# Design review: a nanobody against a GntR family transcriptional regulator from Burkholderiales

The target was a GntR family transcriptional regulator from Burkholderiales, or possibly one domain of it; proteins of this family are typically bacterial DNA-binding regulators.

Target sequence: MYIDSSSFPLVRMGYERDKAVPVDRLLEDFSALLARGQAFVFFSDGDMAQEERSPEERKQVVLWMKARRLELKSLVRALVHAEPDAQKRAEAEAFAQMFGKAWGYPMLLVASLEEAQQRARELLGSD

Starting nanobody sequence: QVQLVESGGGLVQPGRSLRLSCAASGYTSNILITAWYRQAPGKQRELVASILSFGFTDYADSVKGRFTISRDNGKNTVYLQMNSLKPEDTAVYYCNVNSSSYWGQGTQVTVSS

Predicted structure:
């Protein structure tokens, strides 16, 4: 998993294994996004379940997101995730609901990356 | 085909512990959420605990501090450690993956003095 903020406030969350960064780096990059103090939206595609983390790394992420919950709720408008397979998209709805409880911002499911970027722009009120 | 096999239930006295297992098969790689539910006779099935793929866990208020959900790395097995069991925990326990409409047979937990 990695963060691409080159088009801020449209921010890509990427899952390509050859671009994955250590969890410490991911949380440092996420902290830097929050430190900007401006609203933004994540968008993503691919297989979120592909990421493998140790129990220690998973605990680190959970503790970090709990400590930052108010900032996350305030600044992140959504994660808009593209899943083109309709059955997989339907199966992800329970995860998307619990994602919002965990992170403090909603996860939205759409059918394509283009749709995810369009929805992200709408959430920011840009265009 | 997706299959869910619950195990580890039994008859125990109040205050004892049990560890339930959920083995999921027929899934490829997209297990994002696993949850334990329970159903007592004459009651609706209720959510007990859930674990997300990134490790976030959530619990029903009635089991917080007593039950722990966990997942085995590299295996599609999820556990429910149930400590300090009470008669009110008596139910059939089911696991579910990704809000599937498919359910296993469950595992009976009976807590009786």
């Amino acid at each position: 998993m990695y963060i691409d903020s080159s088009s801020f406030p449209l921010v890509r969350m990427g899952y390509e294994r050859d671009k994955a960064v250590p969890v410490d780096r991911l949380l440092e990059d996420f902290s830097a996004l929050l430190a900007r103090g401006q609203a933004f939206v994540f968008f993503s595609d691919g297989d979120m379940a592909q990421e493998e983390r140790s129990p220690e790394e998973r605990k680190q992420v959970v503790l970090w997101m709990k400590a930052r919950r108010l900032e996350l709720k305030s600044l992140v408008r959504a994660l808009v995730h593209a899943e083109p397979d309709a059955q997989k998209r339907a199966e992800a709805e329970a995860f998307a609901q619990m994602f919002g409880k965990a992170w403090g911002y909603p996860m939205l499911l759409v059918a394509s990356l283009e749709e995810a970027q369009q929805r992200a722009r709408e959430l920011l009120g840009s265009d | 085909q997706v299959q869910l096999v619950e195990s580890g239930g039994g008859l125990v006295q109040p205050g004892r512990s049990l560890r339930l297992s959920c083995a999921a098969s027929g899934y490829t790689s997209n297990i994002l959420i696993t949850a334990w539910y329970r159903q007592a006779p004459g009651k609706q099935r209720e959510l007990v605990a859930s674990i997300l793929s990134f490790g976030f866990t959530d619990y029903a208020d009635s089991v917080k501090g007593r039950f722990t959900i966990s997942r085995d790395n590299g295996k599609n097995t999820v556990y429910l450690q149930m400590n300090s069991l009470k008669p009110e925990d008596t139910a059939v326990y089911y696991c579910n993956v990704n809000s599937s409409s498919y359910w296993g047979q469950g595992t009976q937990v009976t807590v009786s003095s």

No experiment stands behind what follows: the structures were computed, and each effect was called from how a structure prediction model judged the interface. Residues are numbered sequentially along each chain, so the nanobody numbers do not follow an antibody scheme.

The site on the target was mostly greasy, with charge at its edges. Helical residues A92, A94, F95, M98, A102 and W103 formed its core, with M65 from another helical stretch alongside. The loop residues M48 and A49 lay to one side, and R58, E91 and K101 supplied the charge.

The starting nanobody met this surface mainly through CDR1 and CDR2. Its L32 and I33 covered the target's M48, A49, A92, A94 and F95. Its L52, F54 and F56 reached F95, M98, M65, A102 and W103. Binder D58 formed a salt bridge with target K101, and framework N73 hydrogen-bonded to target R58. Framework R71 sat close to that same R58, a pairing of like charges. Each trial below started from the best design so far, called the baseline.

Trial 1. The substitution was F56I, in CDR2. It was predicted to be strongly deleterious, and the baseline stayed as it was. In the baseline, F56 lay against the target's M98 and A102. With isoleucine there, the model no longer settled on a reliable placement for the nanobody, so no new contacts can be read. Isoleucine is also hydrophobic, so greasiness alone was apparently not enough; the likely loss was the broad, flat surface of the aromatic ring.

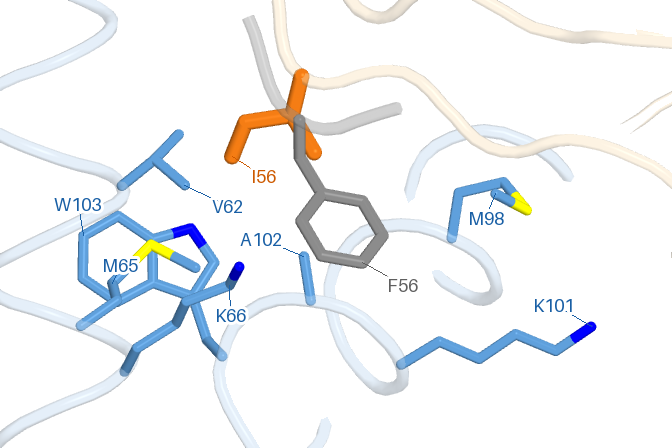
F56I in close-up, with the old side chain in gray, the new one in orange and target residues V62, M65, K66, M98, K101, A102 and W103 in blue. These views use one predicted model apiece and draw its polar contacts as dashes; some don't hold up in repeat predictions, and the text doesn't count them.

Trial 2. The substitution was S53W, also in CDR2. It was predicted to boost binding, and W53 was carried forward into a new baseline. The original serine was small and polar and came only marginally near the target's R58 and F95. Tryptophan lay across the target's M1, M48, A49, R53 and F95, although binder L32 gave up its contact with A49. The probable reason is that a large aromatic side chain covered hydrophobic surface that serine had left exposed.

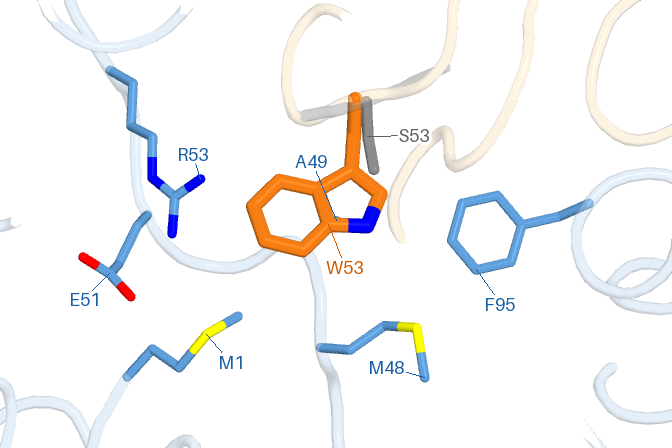
S53W in close-up, with target residues M1, M48, A49, E51, R53 and F95.

Trial 3. The substitution was F54R, in the middle of CDR2. It was predicted to diminish binding severely, so the baseline kept F54. That phenylalanine sat among the target's M65, F95, A102 and W103, an almost wholly hydrophobic setting. The arginine variant gave no dependable pose. A plausible explanation is that a positively charged side chain was poorly suited to surroundings that offered it little but greasy neighbors.

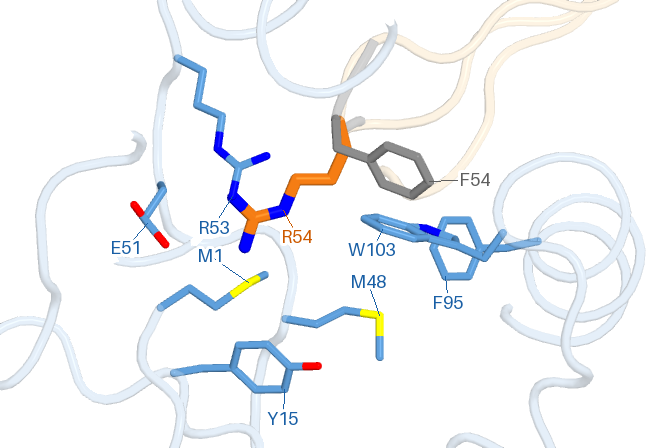
F54R in close-up, the variant laid onto the earlier design's pose, with target residues M1, Y15, M48, E51, R53, F95 and W103.

Trial 4. The substitution was L52V, a small trim within CDR2. It was predicted to be beneficial, and V52 joined W53 in the baseline. The position itself hardly explained the gain, since leucine and valine both touched the target's F95 and M98. The differences appeared next door: binder I33 now touched M98 as well as A94 and F95, S50 gained contact with M98, and F54 gained F99. Perhaps the slightly smaller side chain let its neighbors sit closer to the target.

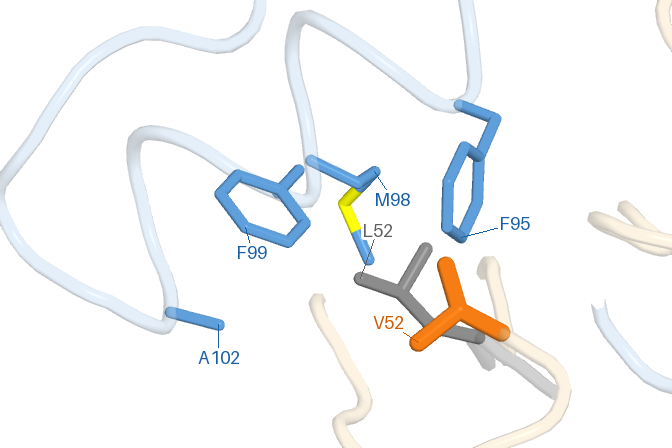
L52V in close-up, with target residues F95, M98, F99 and A102.

Trial 5. The substitution was F54V. A strongly deleterious effect was predicted, and the baseline was left unchanged. The baseline's F54 touched the target's M65, F95, F99, A102 and W103, more target residues than any other binder side chain did. With valine, the predicted complex lost its reliable pose. Valine is hydrophobic but much smaller than phenylalanine, so it probably could not fill the same space.

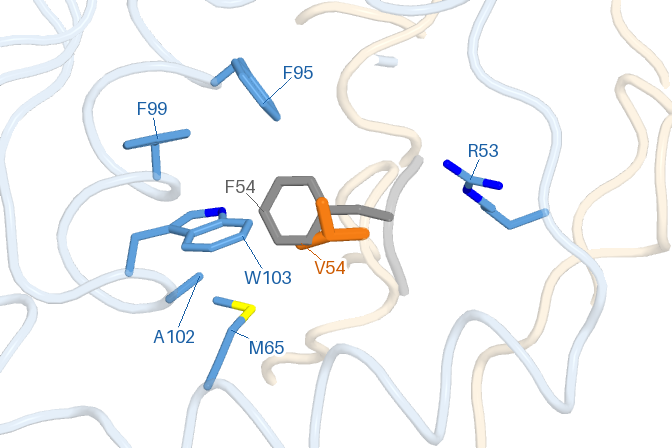
F54V in close-up, with target residues R53, M65, F95, F99, A102 and W103.

Trial 6. Four substitutions were made together: N30R in CDR1, V52L and W53S in CDR2, and S100G in CDR3. The set was predicted to be strongly deleterious, and none of it was kept. R30 made a salt bridge with target E83 and touched D47 and A49, but N30's hydrogen bond to the backbone of target M48 was gone. S53 lost the tryptophan's contacts with M1 and A49, while L52 still met F95 and M98. S100, which had only skirted E91, became a glycine with no lasting contact. Two of the four changes, V52L and W53S, undid substitutions that had been predicted to help, which fits the decline, but the shares of the four cannot be separated.

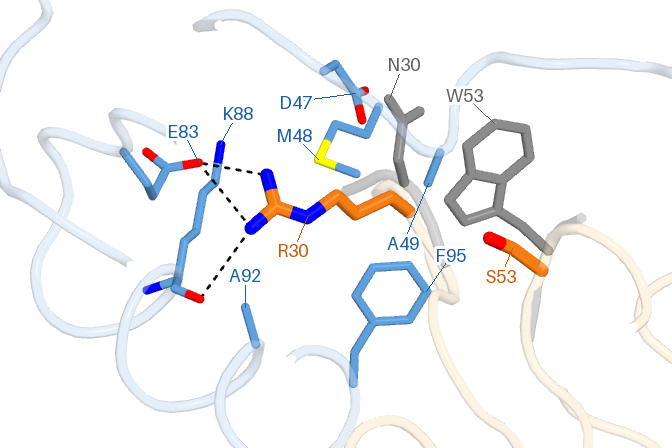
N30R and W53S in close-up, with target residues D47, M48, A49, E83, K88, A92 and F95.

Trial 7. The substitution was L32Y, in CDR1. It was predicted to be deleterious, and L32 stayed in the baseline. Leucine had touched the target's M48, A92 and F95. Tyrosine kept M48 and F95 but exchanged A92 for A49. The number of neighbors was therefore unchanged, and the more likely problem was that a bulkier, flat ring fitted this spot less well than a compact leucine.

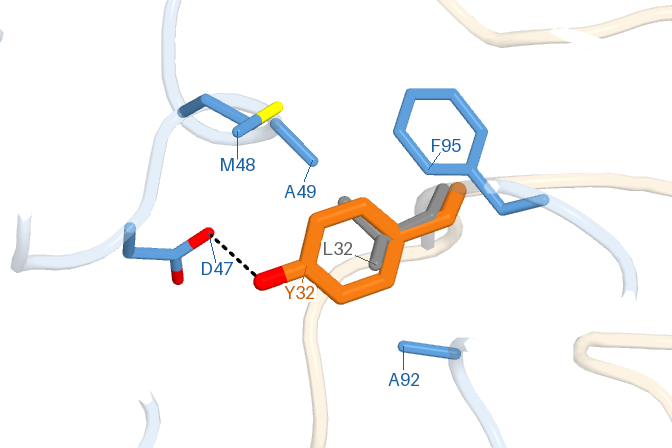
L32Y in close-up, with target residues D47, M48, A49, A92 and F95.

Trial 8. The substitution was L32F, at the same position but without tyrosine's hydroxyl group. It was predicted to diminish binding greatly, more than L32Y had, and the baseline did not change. F32 touched the same target residues as Y32 had: M48, A49 and F95, but not A92. Binder N30 also gained a hydrogen bond to target D47, which did not rescue the design. The result again suggests that an aromatic ring suited this position poorly, though the contacts do not show why phenylalanine fared worse than tyrosine.

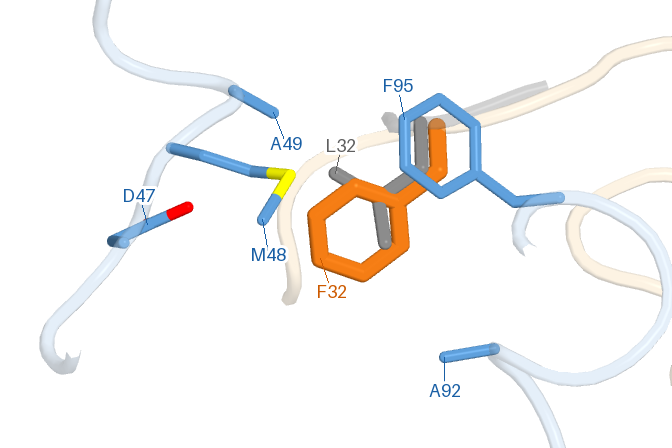
L32F in close-up, with target residues D47, M48, A49, A92 and F95.

Trial 9. Four substitutions were combined: L32F in CDR1, with W53Y, F56E and D58W in CDR2. Together they were predicted to be strongly deleterious, and the baseline stood. No trustworthy pose emerged for any of the new side chains. The baseline residues had covered much of the site: L32 and W53 on the side of M48 and A49, F56 against M98, K101 and A102, and D58 in its salt bridge with K101. L32F had already been predicted to do great harm alone, so it may account for much of the loss; the effects of the other three remain unresolved.

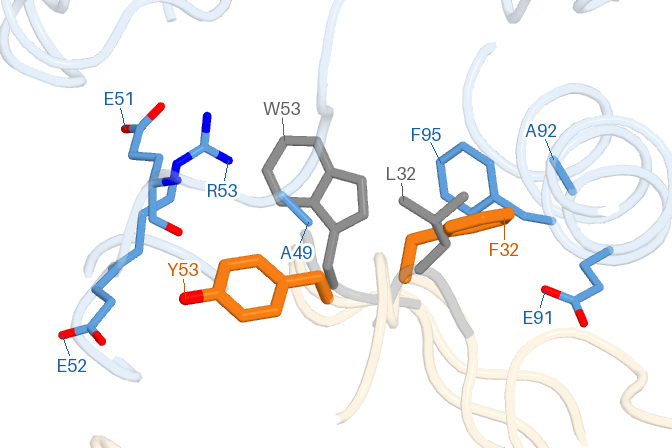
L32F and W53Y in close-up, the variant laid onto the earlier design's pose, with target residues A49, E51, E52, R53, E91, A92 and F95.

Trial 10. Four substitutions came together: N30Q and I33L in CDR1, S50T in CDR2 and S99G in CDR3. The set was predicted to be beneficial, and all four entered the baseline. Q30's side chain hydrogen-bonded to the backbone of both M48 and A49 on the target, where N30 had reached only that of M48. L33 kept I33's contacts with A94, F95 and M98, and T50 kept S50's contact with M98. G99 stayed near A94 but no longer approached E91. Elsewhere, binder S29 gained a hydrogen bond to E91, while F56 lost its contact with K101. The longer, still uncharged Q30 may have contributed through its extra hydrogen bond, but no single substitution can be credited.

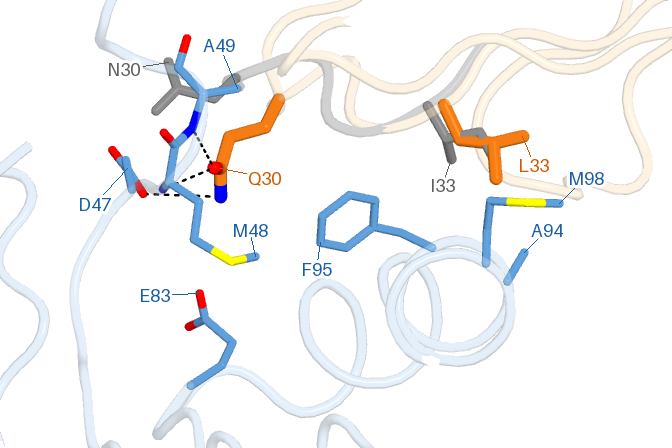
N30Q and I33L in close-up, with target residues D47, M48, A49, E83, A94, F95 and M98.

Trial 11. The substitution was N98Q, in CDR3. It was predicted to be deleterious, and N98 was retained. Neither side chain made firm contact: N98 grazed the target's E91 and A94, and Q98 only E91. The larger differences were in CDR1, where S29 lost its hydrogen bond to E91, L32 lost A92 and L33 lost M98. The longer side chain may have disturbed those neighbors.

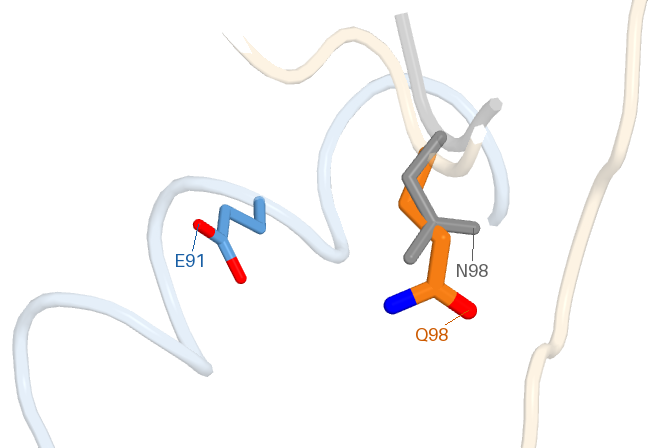
N98Q in close-up, with target residue E91.

Trial 12. The substitution was F56G. It was predicted to be strongly deleterious, so F56 stayed in the baseline. Phenylalanine had covered the target's M98 and A102; glycine, with no side chain beyond a hydrogen, left nothing to cover them, and the model found no reliable pose. Loss of the hydrophobic ring is the simplest explanation.

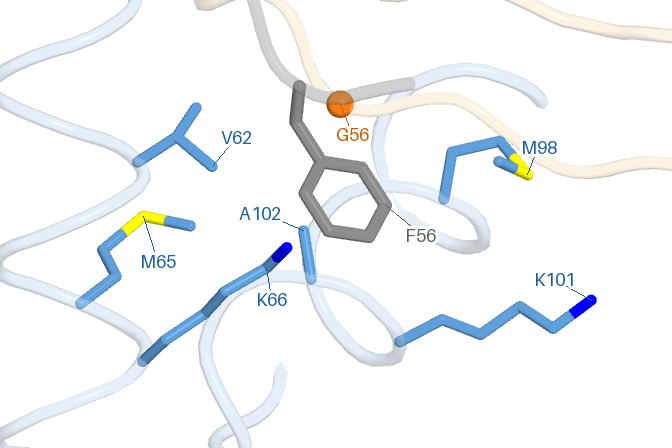
F56G in close-up, with target residues V62, M65, K66, M98, K101 and A102.

Trial 13. The substitution was S29G, in CDR1. It was predicted to be neutral, and the baseline kept S29. Glycine removed the hydrogen bond to target E91 and made no lasting contact of its own. Q30 also lost its hydrogen bond to the backbone of A49, while W53 gained contact with E51. The hydrogen bond from S29 therefore seems to have added little, or its loss was offset elsewhere.

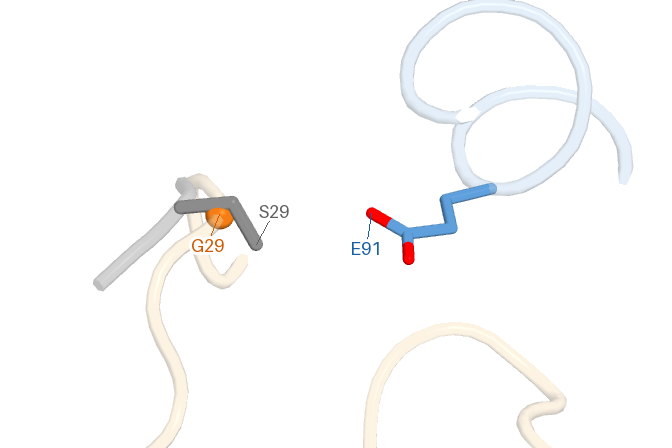
S29G in close-up, with target residue E91.

Trial 14. The substitution was G99L, in CDR3. It was predicted to diminish binding, and G99 remained. L99 made a fuller contact with target A94 than glycine had, yet binder L33 lost its contact with M98. Added bulk here may have gained a little surface at the expense of a better-placed neighbor.

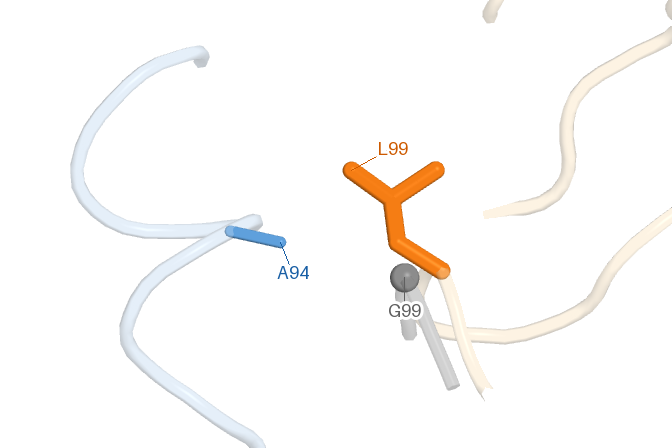
G99L in close-up, with target residue A94.

Trial 15. The substitution was F54E. The prediction was strongly deleterious, and the baseline was unaltered. F54 still sat among the target's M65, F95, A102 and W103, and the glutamate variant had no dependable pose. A negative charge was probably as unwelcome in this hydrophobic setting as arginine's positive one.

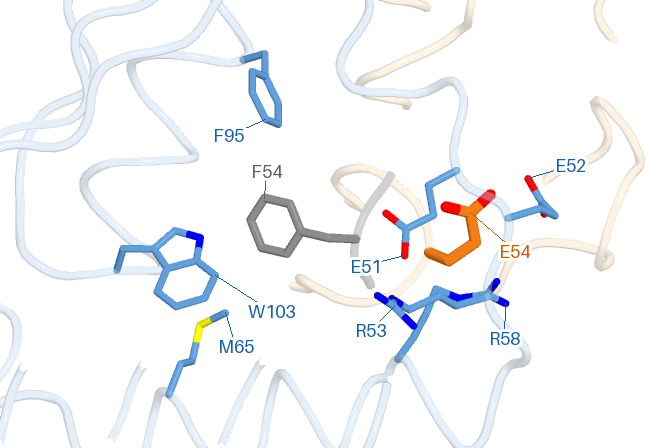
F54E in close-up, the variant laid onto the earlier design's pose, with target residues E51, E52, R53, R58, M65, F95 and W103.

Trial 16. Four substitutions were combined: S29Y and L33G in CDR1, and G55F and F56P in CDR2. They were predicted to be strongly deleterious, and the baseline was kept. The whole nanobody shifted on the target. Y29 touched E83 and K88, F55 touched W103, and P56 touched V62 and M65, but G33 only brushed F95 and M98, and Q30 lost its hydrogen bonds to the backbone of M48 and A49. New contacts evidently did not make up for the old arrangement, although the blame cannot be divided among the four.

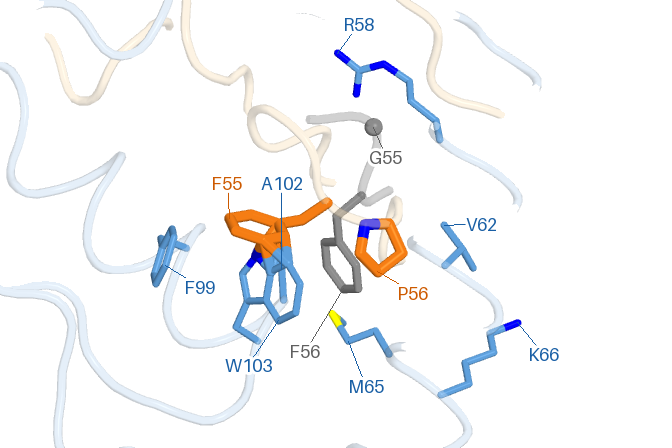
G55F and F56P in close-up, with target residues R58, V62, M65, K66, F99, A102 and W103.

The best design overall was the baseline set in trial 10. It carried N30Q, I33L, S50T, L52V, S53W and S99G, and was predicted to bind far better than the starting nanobody, with a confidently modelled interface.

Best nanobody sequence: QVQLVESGGGLVQPGRSLRLSCAASGYTSQILLTAWYRQAPGKQRELVATIVWFGFTDYADSVKGRFTISRDNGKNTVYLQMNSLKPEDTAVYYCNVNGSSYWGQGTQVTVSS

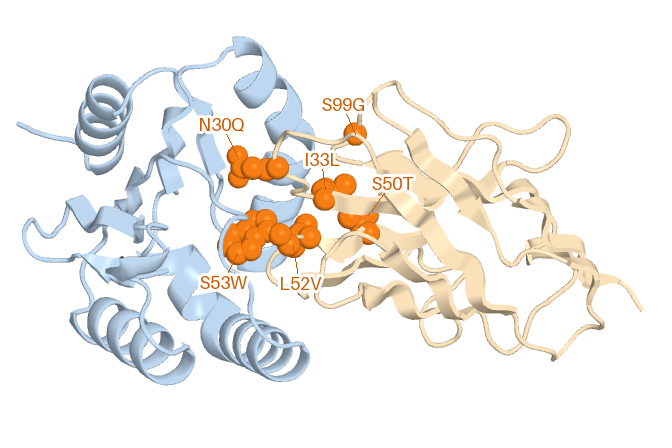
The whole complex, with the target in pale blue, the binder in pale orange and the side chains that differ from the start as orange spheres.

What this target wanted from a binder, as far as the predictions go, was a hydrophobic CDR2 centered on F95 and M98. Binder F54 and F56 carried the most consistent evidence. At 54, arginine, valine and glutamate were all predicted to fail badly; at 56, isoleucine and glycine were too. The predictions favor keeping phenylalanine at both, and avoiding charge at 54 and smaller side chains at either.

At 53, they favor a large aromatic residue, with tryptophan the one supported alone, to cover M1, M48, A49 and F95. At 52, compact valine was preferred to leucine. In CDR1, leucine suited position 32, where both aromatic replacements were predicted to hurt. Leucine at 33 and glutamine at 30 belonged to a helpful set, but neither was tested alone.

CDR3 played a small direct part, yet bulk at 99 and a longer side chain at 98 were both predicted to cost binding. S29 appeared dispensable. D58, with its salt bridge to target K101, is sensible to keep, though it was changed only alongside other residues. The closeness of binder R71 to target R58 was never tested, and remains an open question for the next design.